Scientist: The target is an Ssb-like OB fold single-stranded DNA binding protein from the Asgard group: MPTNICDIQPNTNVDIKARVLMMQPPRTVRSKQGSPLQVAEAILGDSTGRIPLTLWQKQIYLVKVGNVVEITSAYASSFQGITRITLGRTGRLKVIEDPEFPTLHDLLQEIREEDDD

The starting binder is an antibody Fv: VH: DVQLQESGPSLVKPSQTLSLTCSVTGDSVSRNEWSWIRKFPGNRLEYMGYVNHDGDTDYNPSLKSRISITRDTSKNQYYLDLNSVTTEDTATYYCANPVRLYWGQGTLVTVSA VL: DIVLTQSPATLSVTPGNSVSLSCRASQSVYLYLHWYQQKSHESPRLLIKYISLRLSGIPSRFRGRGRGTRFRLSINSVETEDFGMYFCQQAGGDVNTFGGGTKLEIK

In silico complex, binder last:
């Protein structure tokens, strides 16, 4: 059962279902051995929240903005008060079709609601 | 029901070590990330660093040579030690868990001769 | 370090009117831009994270928007409880940094 993004705890492995809201352009960094690596961040969203996903090398090209993804066993961590996820060794990402999942437009809009928050 | 409360001296002389305690109730310092943040006169905020669930720390590079953040899981407390203070370290100090949205009330520490 | 520049430094408003607070970053922070409120003698309170996501209990009159390096917090129909300091915060770089703040005060 997927975890709602708002409930993700740092230092756990999580399963999530989310839409890719944004993709950062890839950038090159260096490994410990000096080899070039490509990295990019995607921002994922569901109806409860948004979370960064760090993608390495070929992972970057598995997704596009607007895709719905199922991710299993992603690792959540915290850095300077911000929770982030990565696939790591155990994580798997699958692009799916889910017509019932909130649209990109819905997830990027401010919440329309009564003043009872 | 999580509460964080800072305690320690309100006045510290230059060149001394500033030592603060954060007492945590309603959650465990052995979980999550526990931070120190300070607010200078003039309203500038600075993220100082944190201690993680496994005891590892990460510090703002501007403070790295002077700062130590530690914890005592049996007392459910974590600590800030800032060495060799100057008057520029005068600030309100907050303990916080920004991920879980918990902040202490803050304590003003004045560094003065 | 990524520098966040907030403007104006002080914003005077009559309750009932709307305002917009600006935050500009020295480089892209993507969606890693958050807004805090701090009233006198209180700790900072997170209002909005990831540009536009309001936290539970935050009134709908608070709205965030922006992208890349340019961000705004708007408050529609300011209420007397809204006066205080507002800070933007970024977590897109190696070091988390805050803006210098905007003081919202009664006109």
């Amino acid at each position: 059962m997927p975890t709602n993004i708002c409930d993700i705890q740092p230092n756990t492995n999580v399963d999530i279902k989310a839409r890719v809201l944004m993709m950062q352009p890839p950038r090159t960094v260096r490994s410990k051995q000096g080899s070039p690596l490509q990295v990019a961040e995607a921002i994922l969203g569901d109806s409860t929240g948004r979370i960064p996903l760090t993608l390495w090398q070929k992972q970057i090209y598995l997704v596009k903005v607007g895709n719905v993804v199922e991710i299993t066993s992603a690792y959540a961590s915290s850095f300077q008060g911000i929770t982030r996820i990565t696939l790591g060794r155990t994580g798997r990402l699958k692009v799916i079709e889910d017509p019932e999942f909130p649209t990109l437009h819905d997830l990027l809009q401010e919440i329309r609601e009564e003043d009872d928050d | 029901d999580v509460q964080l409360q800072e305690s320690g001296p309100s006045l510290v002389k230059p060149s001394q070590t500033l030592s603060l305690t954060c007492s945590v109730t309603g959650d465990s310092v052995s979980r999550n990330e526990w931070s120190w943040i300070r607010k200078f006169p003039g309203n500038r905020l600075e993220y100082m660093g944190y201690v993680n669930h496994d005891g590892d720390t990460d510090y703002n590079p501007s403070l790295k040579s002077r700062i130590s953040i530690t914890r005592d899981t049996s007392k459910n407390q974590y600590y800030l030690d800032l060495n060799s203070v100057t008057t520029e370290d005068t600030a309100t100090y907050y303990c916080a868990n920004p991920v879980r949205l918990y902040w202490g009330q803050g304590t003003l520490v004045t560094v003065s001769a | 370090d990524i520098v966040l520049t907030q403007s104006p430094a002080t914003l005077s408003v009559t309750p009932g009117n709307s305002v917009s607070l600006s935050c500009r970053a020295s480089q892209s922070v993507y969606l890693y831009l958050h807004w805090y409120q701090q009233k006198s003698h209180e700790s900072p309170r997170l209002l909005i994270k990831y540009i536009s996501l309001r936290l539970s209990g935050i009134p709908s009159r608070f709205r965030g928007r922006g992208r890349g390096t340019r961000f705004r917090l708007s408050i529609n129909s300011v209420e007397t409880e809204d006066f205080g300091m507002y800070f933007c915060q970024q977590a897109g770089g190696d070091v988390n940094t805050f803006g210098g703040g905007t003081k919202l005060e009664i006109k």

Where do they meet?

Colleague: Mostly at the target's Gln80–Gly81 loop and nearby strands, with each chain numbered sequentially rather than by an antibody scheme. Heavy Tyr47, heavy Tyr50 and light Asn96 surround target Gln80, while heavy Glu33 hydrogen-bonds to target Ser78 and the Gly81 backbone. The light chain also covers target Met22, Ile43, Pro52 and Ile82. All the structures and binding effects we discuss are computed predictions, not measurements.

Scientist: What does light Leu53→Thr do in CDR-L2?

Colleague: It gives a poorer predicted binder. The leucine only grazes target Arg50, and the threonine variant cannot be placed reliably. So faint a contact does little to explain the loss.

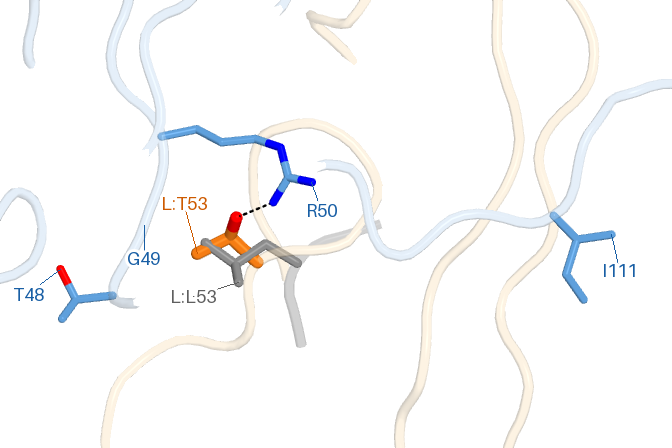
Light Leu53→Thr, with the old side chain gray, the new one orange, and target Thr48, Gly49, Arg50 and Ile111 blue. These views use one predicted model apiece and draw its polar contacts as dashes; the text goes by what most predictions agree on, which may be fewer bonds.

Scientist: And light Leu31→Tyr together with light Gly93→Ser?

Colleague: That variant is a poorer predicted binder than the parent. Leu31 in CDR-L1 rests on target Met22 and Ile43, while Gly93 in CDR-L3 just brushes target Phe79. A hydroxyl may be unwelcome at either hydrophobic spot, but the new pose is uncertain and neither change is isolated.

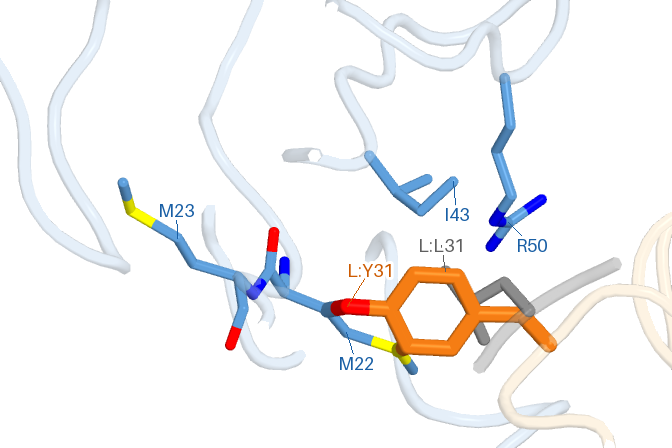
Light Leu31→Tyr beside target Met22, Met23, Ile43 and Arg50.

Scientist: What about light Tyr50→Ile, in CDR-L2?

Colleague: The result is a poorer predicted binder. The tyrosine lies against target Pro52, and no dependable arrangement emerges with isoleucine. Aromatic rings often stack well on proline, which a branched aliphatic side chain may not reproduce.

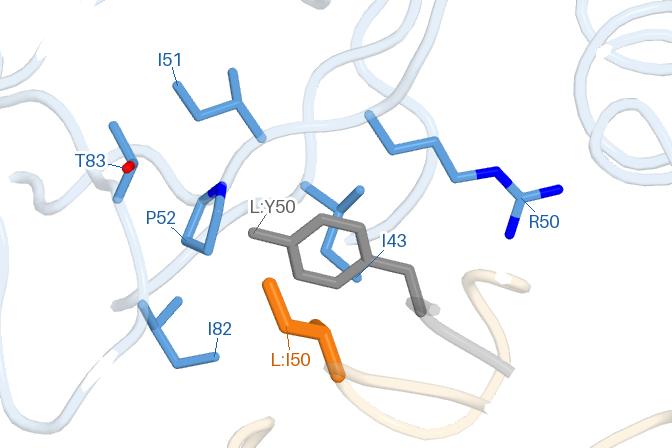
Light Tyr50→Ile among target Ile43, Arg50, Pro52 and Ile82.

Scientist: How does light Leu53→Gln fare?

Colleague: It is a poorer predicted binder, so the starting design remains the parent. Leucine's marginal contact with target Arg50 gives way to an uncertain pose. Both threonine and glutamine are polar, which suggests a preference for a nonpolar side chain here.

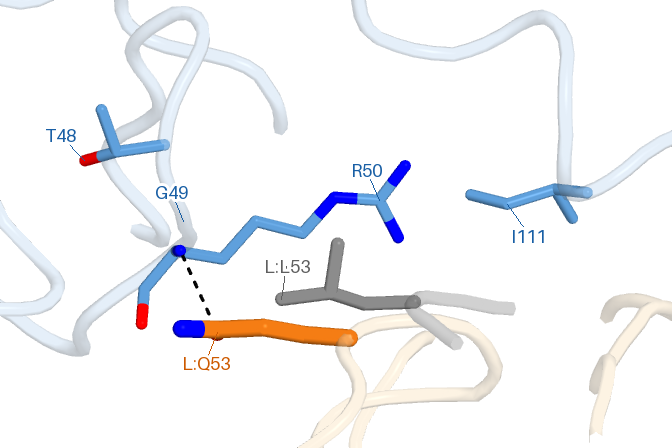
Light Leu53→Gln near target Thr48, Gly49, Arg50 and Ile111.

Scientist: What about heavy Tyr50→Glu, in CDR-H2?

Colleague: This is a better predicted binder and becomes the parent. Tyrosine leans on target Gln80, whereas glutamate hydrogen-bonds to that residue's backbone. A carboxylate suits an exposed backbone amide, which may explain the gain. The pose also shifts, bringing heavy Asp58 against target Phe79 and ending light Tyr32's packing with target Arg84, so the new bond may not be the whole reason.

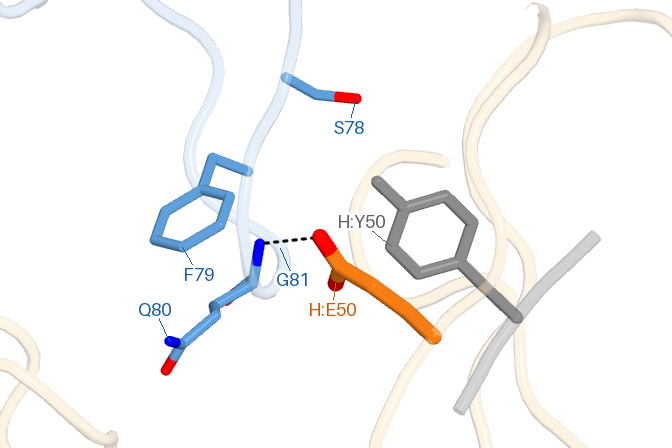
Heavy Tyr50→Glu with target Ser78, Phe79, Gln80 and Gly81.

Scientist: On that parent, what does heavy Val99→Tyr do?

Colleague: It makes a far poorer predicted binder. This CDR-H3 valine nestles against target Pro10 and Gly81, both in loops. With tyrosine there is no trustworthy model of the complex, though a large ring plausibly does not fit where the compact valine does.

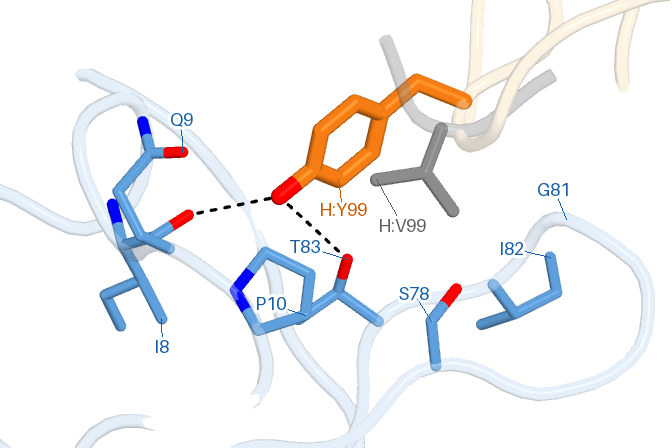
Heavy Val99→Tyr near target Gln9, Pro10, Gly81 and Thr83.

Scientist: And light Tyr50→Leu?

Colleague: A far poorer predicted binder results. In this parent, the tyrosine packs against target Arg50 and Pro52, and its backbone hydrogen-bonds to that arginine. The leucine variant has no reliable placement. As with isoleucine, hydrophobicity alone seems no substitute for the flat ring.

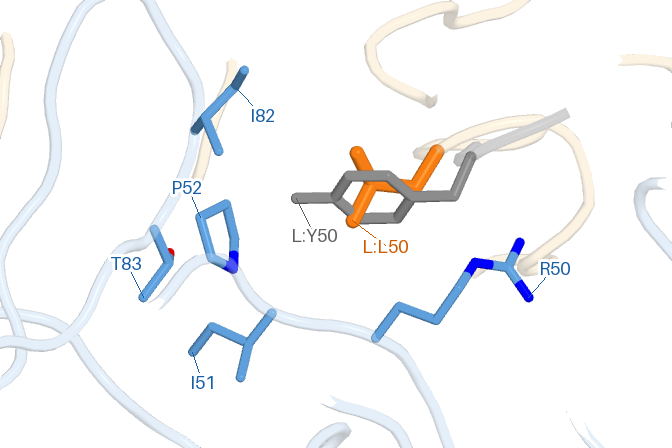
Light Tyr50→Leu beside target Arg50, Ile51, Pro52 and Ile82.

Scientist: What happens with light Asn96→Tyr, in CDR-L3?

Colleague: Predicted binding is about the same, and the change is not kept. Both residues pack against target Gln80 and bond to it through their own backbone. Tyrosine gives up the hydrogen bond to the Gln80 backbone, and heavy Pro98 loses its packing with target Gly81. Those contacts appear dispensable or compensated here.

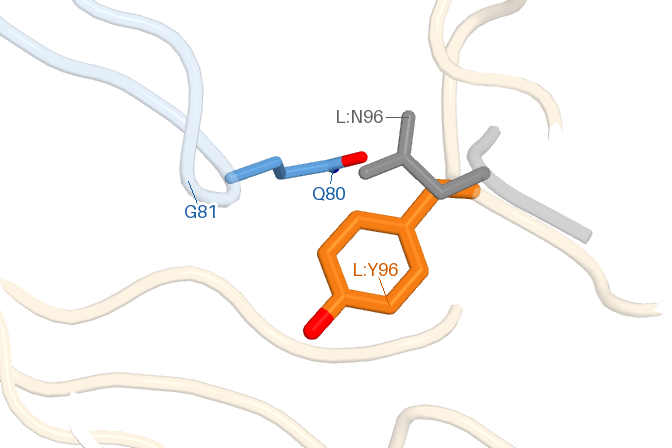
Light Asn96→Tyr with target Gln80 and Gly81.

Scientist: How about heavy Val99→Ile?

Colleague: It is a poorer predicted binder. Where valine sits snugly on target Pro10 and Gly81, isoleucine only skims target Gly81 and Thr83, and neighbouring heavy Pro98 loses its packing with that glycine. Together with the tyrosine result, this suggests a space too tight for even one more carbon.

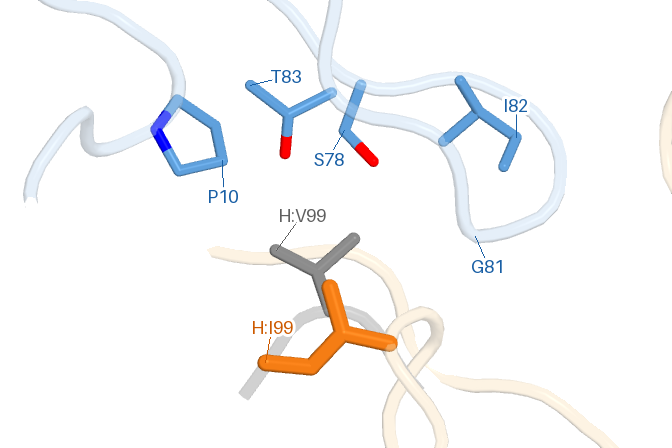
Heavy Val99→Ile among target Pro10, Ser78, Gly81 and Thr83.

Scientist: What does light Tyr50→Asn give?

Colleague: A far poorer predicted binder. The parent's contacts with target Arg50 and Pro52 have no clear counterpart, because the variant's pose is unresolved. A small polar side chain thus joins the aliphatic ones in falling short, consistent with a need for tyrosine's broad face.

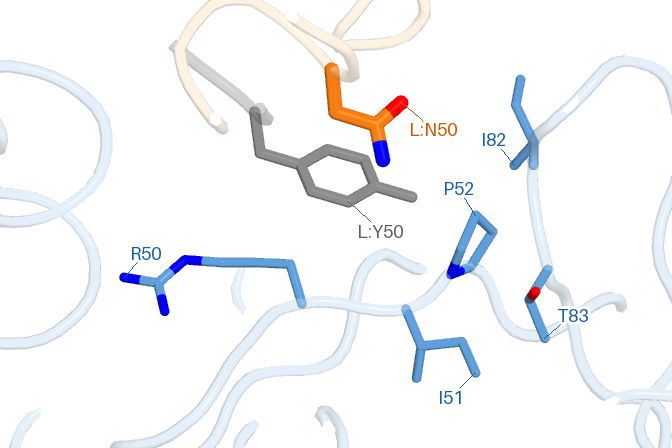
Light Tyr50→Asn near target Arg50, Ile51, Pro52 and Ile82.

Scientist: And heavy Asp58→Phe, in CDR-H2?

Colleague: That variant is a far better predicted binder and becomes the parent, retaining heavy Glu50. Aspartate touches target Phe79 and hydrogen-bonds to target Gln80, while phenylalanine packs against both. An aromatic partner for Phe79 probably outweighs the lost bond, and it may also spare the cost of partly burying a charge.

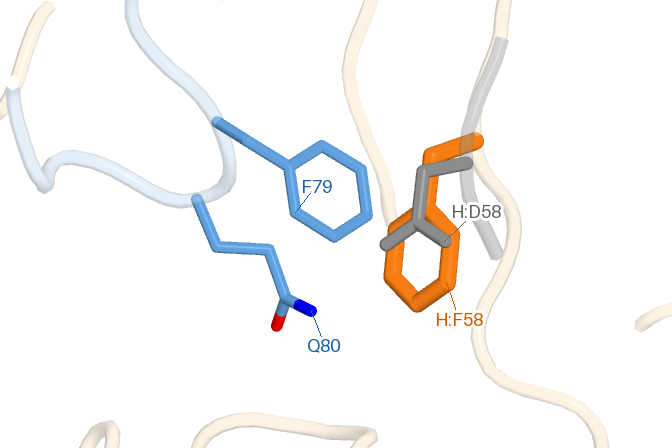
Heavy Asp58→Phe with target Phe79 and Gln80.

Scientist: What about heavy Pro98→Gln, in CDR-H3?

Colleague: It is a comparable predicted binder, so proline stays. Proline rests on target Gly81, whereas glutamine makes only glancing contact with target Gln80 and Gly81. Neither the rigid ring nor its packing seems essential.

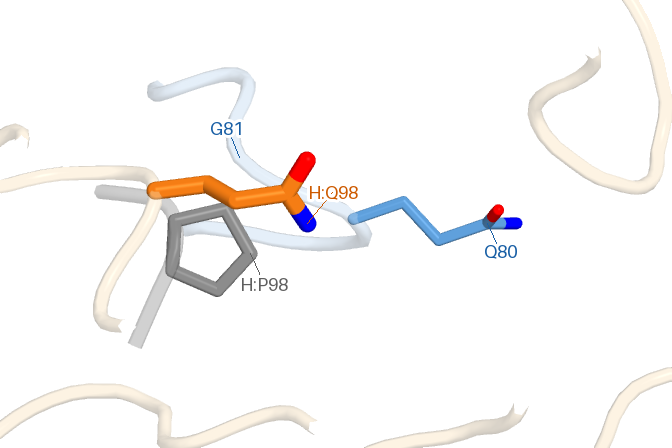
Heavy Pro98→Gln beside target Gln80 and Gly81.

Scientist: How does light Leu31→Phe compare?

Colleague: Predicted binding is essentially unchanged, and leucine stays. Both side chains cover target Met22 and Ile43, with phenylalanine trading target Ile111 for Pro52. Light Tyr32 and Tyr50 gain packing against target Ile82, while that Tyr32 loses target Ile43, so the exchanges may cancel. A ring can evidently fit, making size alone an unlikely explanation for the earlier variant containing light Tyr31.

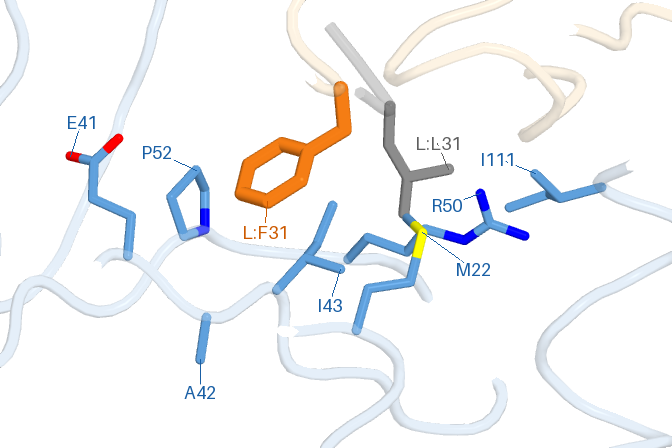
Light Leu31→Phe among target Met22, Ile43, Pro52 and Ile111.

Scientist: And its CDR-L1 neighbour, light Tyr30→Ile?

Colleague: That gives a poorer predicted binder. Tyrosine spans target Met22, Gln24 and Pro25, but isoleucine misses the proline. Light Leu31 also loses target Met22, light Tyr32 swaps target Ile43 for Ile82, and light Ser52 loses its hydrogen bond to target Arg50. The ring's longer reach may help seat this side of the light chain.

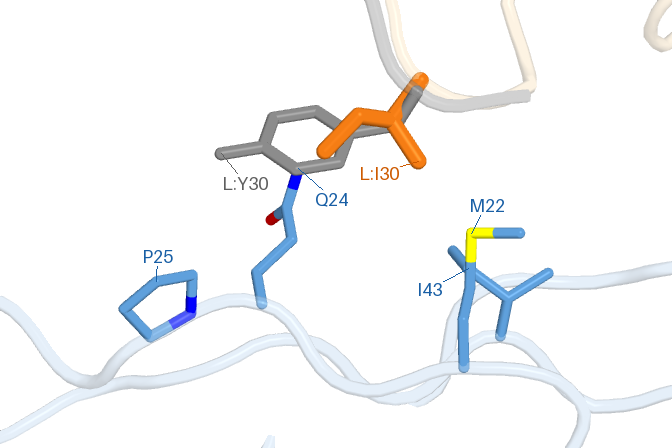
Light Tyr30→Ile with target Met22, Gln24, Pro25 and Ile43.

Scientist: What does heavy Asn52→Leu do in CDR-H2?

Colleague: The variant is neither a better nor a poorer predicted binder, and is not carried forward. Asparagine only brushes target Ser78. Leucine brushes target Ser78 and Phe79, while heavy Glu50 stops packing against that Phe79. Such light contacts may leave little to gain or lose.

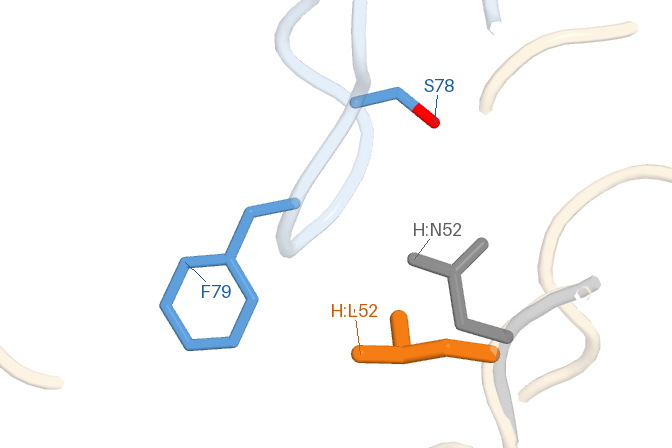
Heavy Asn52→Leu near target Ser78 and Phe79.

Scientist: What about heavy Glu33→Ile with light Leu53→Gly?

Colleague: Together they make a far poorer predicted binder. Glu33 in CDR-H1 lies along target Ser78 to Gln80, hydrogen-bonding to Ser78 and the backbone of Phe79, Gln80 and Gly81. Isoleucine's side chain cannot form these bonds and keeps only the packing with Ser78. Light Leu53 rests on target Gly49 and Arg50 in this parent, whereas glycine holds no lasting contact. Either loss could matter, and their shares cannot be separated.

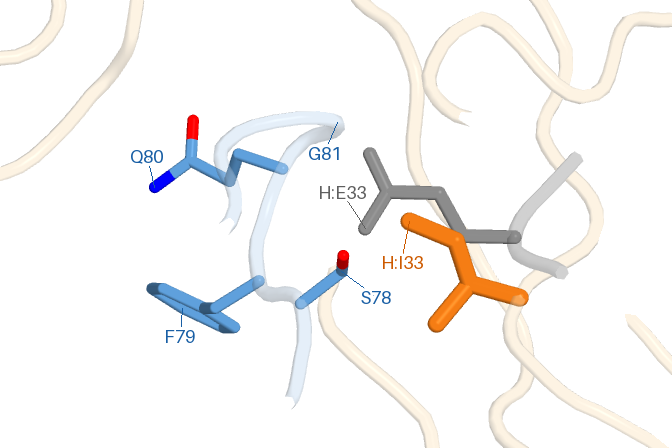
Heavy Glu33→Ile beside target Ser78, Phe79, Gln80 and Gly81.

Scientist: And light Ala91→Val with light Val95→Ile, both in CDR-L3?

Colleague: The pair yields a better predicted binder and is kept. Like alanine, Val91 packs against target Ile82, and its backbone regains a hydrogen bond to target Arg84 that the starting design has but the parent lacks. Light position 95 only grazes target Gln80 either way. Heavy Glu33 loses packing with target Ser78, as does light Leu31 with target Met22. Valine may fill the space by Ile82 more fully, but neither change can be credited alone.

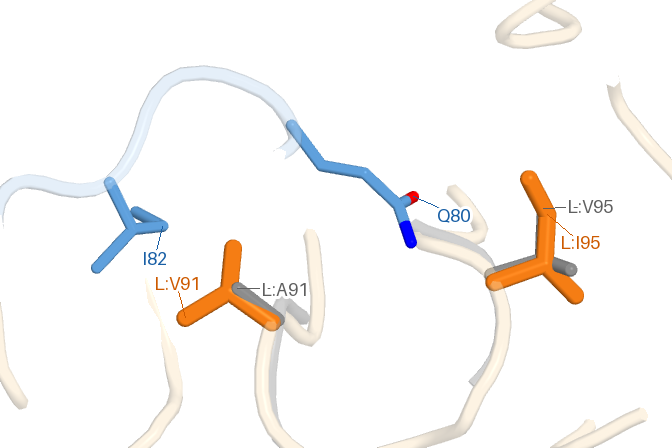
Light Ala91→Val and light Val95→Ile with target Gln80 and Ile82.

Scientist: Which design comes out best overall?

Colleague: The one carrying heavy Tyr50→Glu, heavy Asp58→Phe, light Ala91→Val and light Val95→Ile. It is a far better predicted binder than the start, with a confidently modelled interface. Its sequence is: VH: DVQLQESGPSLVKPSQTLSLTCSVTGDSVSRNEWSWIRKFPGNRLEYMGEVNHDGDTFYNPSLKSRISITRDTSKNQYYLDLNSVTTEDTATYYCANPVRLYWGQGTLVTVSA VL: DIVLTQSPATLSVTPGNSVSLSCRASQSVYLYLHWYQQKSHESPRLLIKYISLRLSGIPSRFRGRGRGTRFRLSINSVETEDFGMYFCQQVGGDINTFGGGTKLEIK

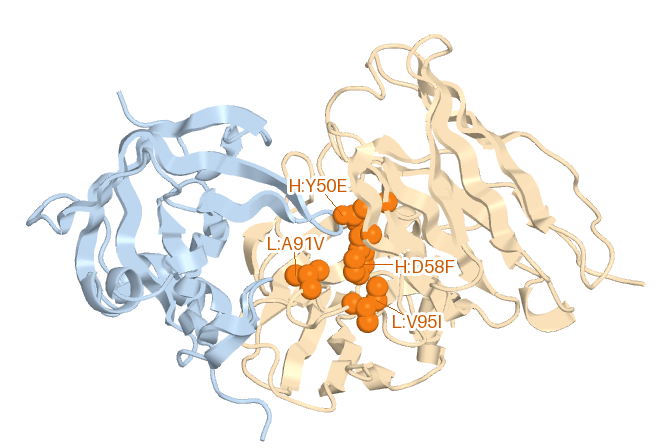
The whole final complex, with the target pale blue, the binder pale orange and the side chains that differ from the start as orange spheres.

Scientist: So what does this target want from a binder?

Colleague: Around target Ser78 to Gly81, the predictions favor hydrogen-bond acceptors for the backbone, supplied by glutamates at heavy 33 and 50, and an aromatic ring at heavy 58 against target Phe79. Heavy 99 does best as a compact valine beside target Pro10 and Gly81.

On the light chain, they favor tyrosine at 50 over target Arg50 and Pro52, tyrosine at 30 near target Met22 and Gln24, and leucine at 53. Light Val91, against target Ile82, is favored as a pair with light Ile95. There is some latitude at light 31, which takes leucine or phenylalanine, and the changes at light 96, heavy 52 and heavy 98 make little difference.

The predictions argue against enlarging heavy 99, replacing the rings at light 30 or 50 with smaller nonaromatic side chains, making light 53 polar, or removing the heavy Glu33 carboxylate and the light Leu53 side chain together.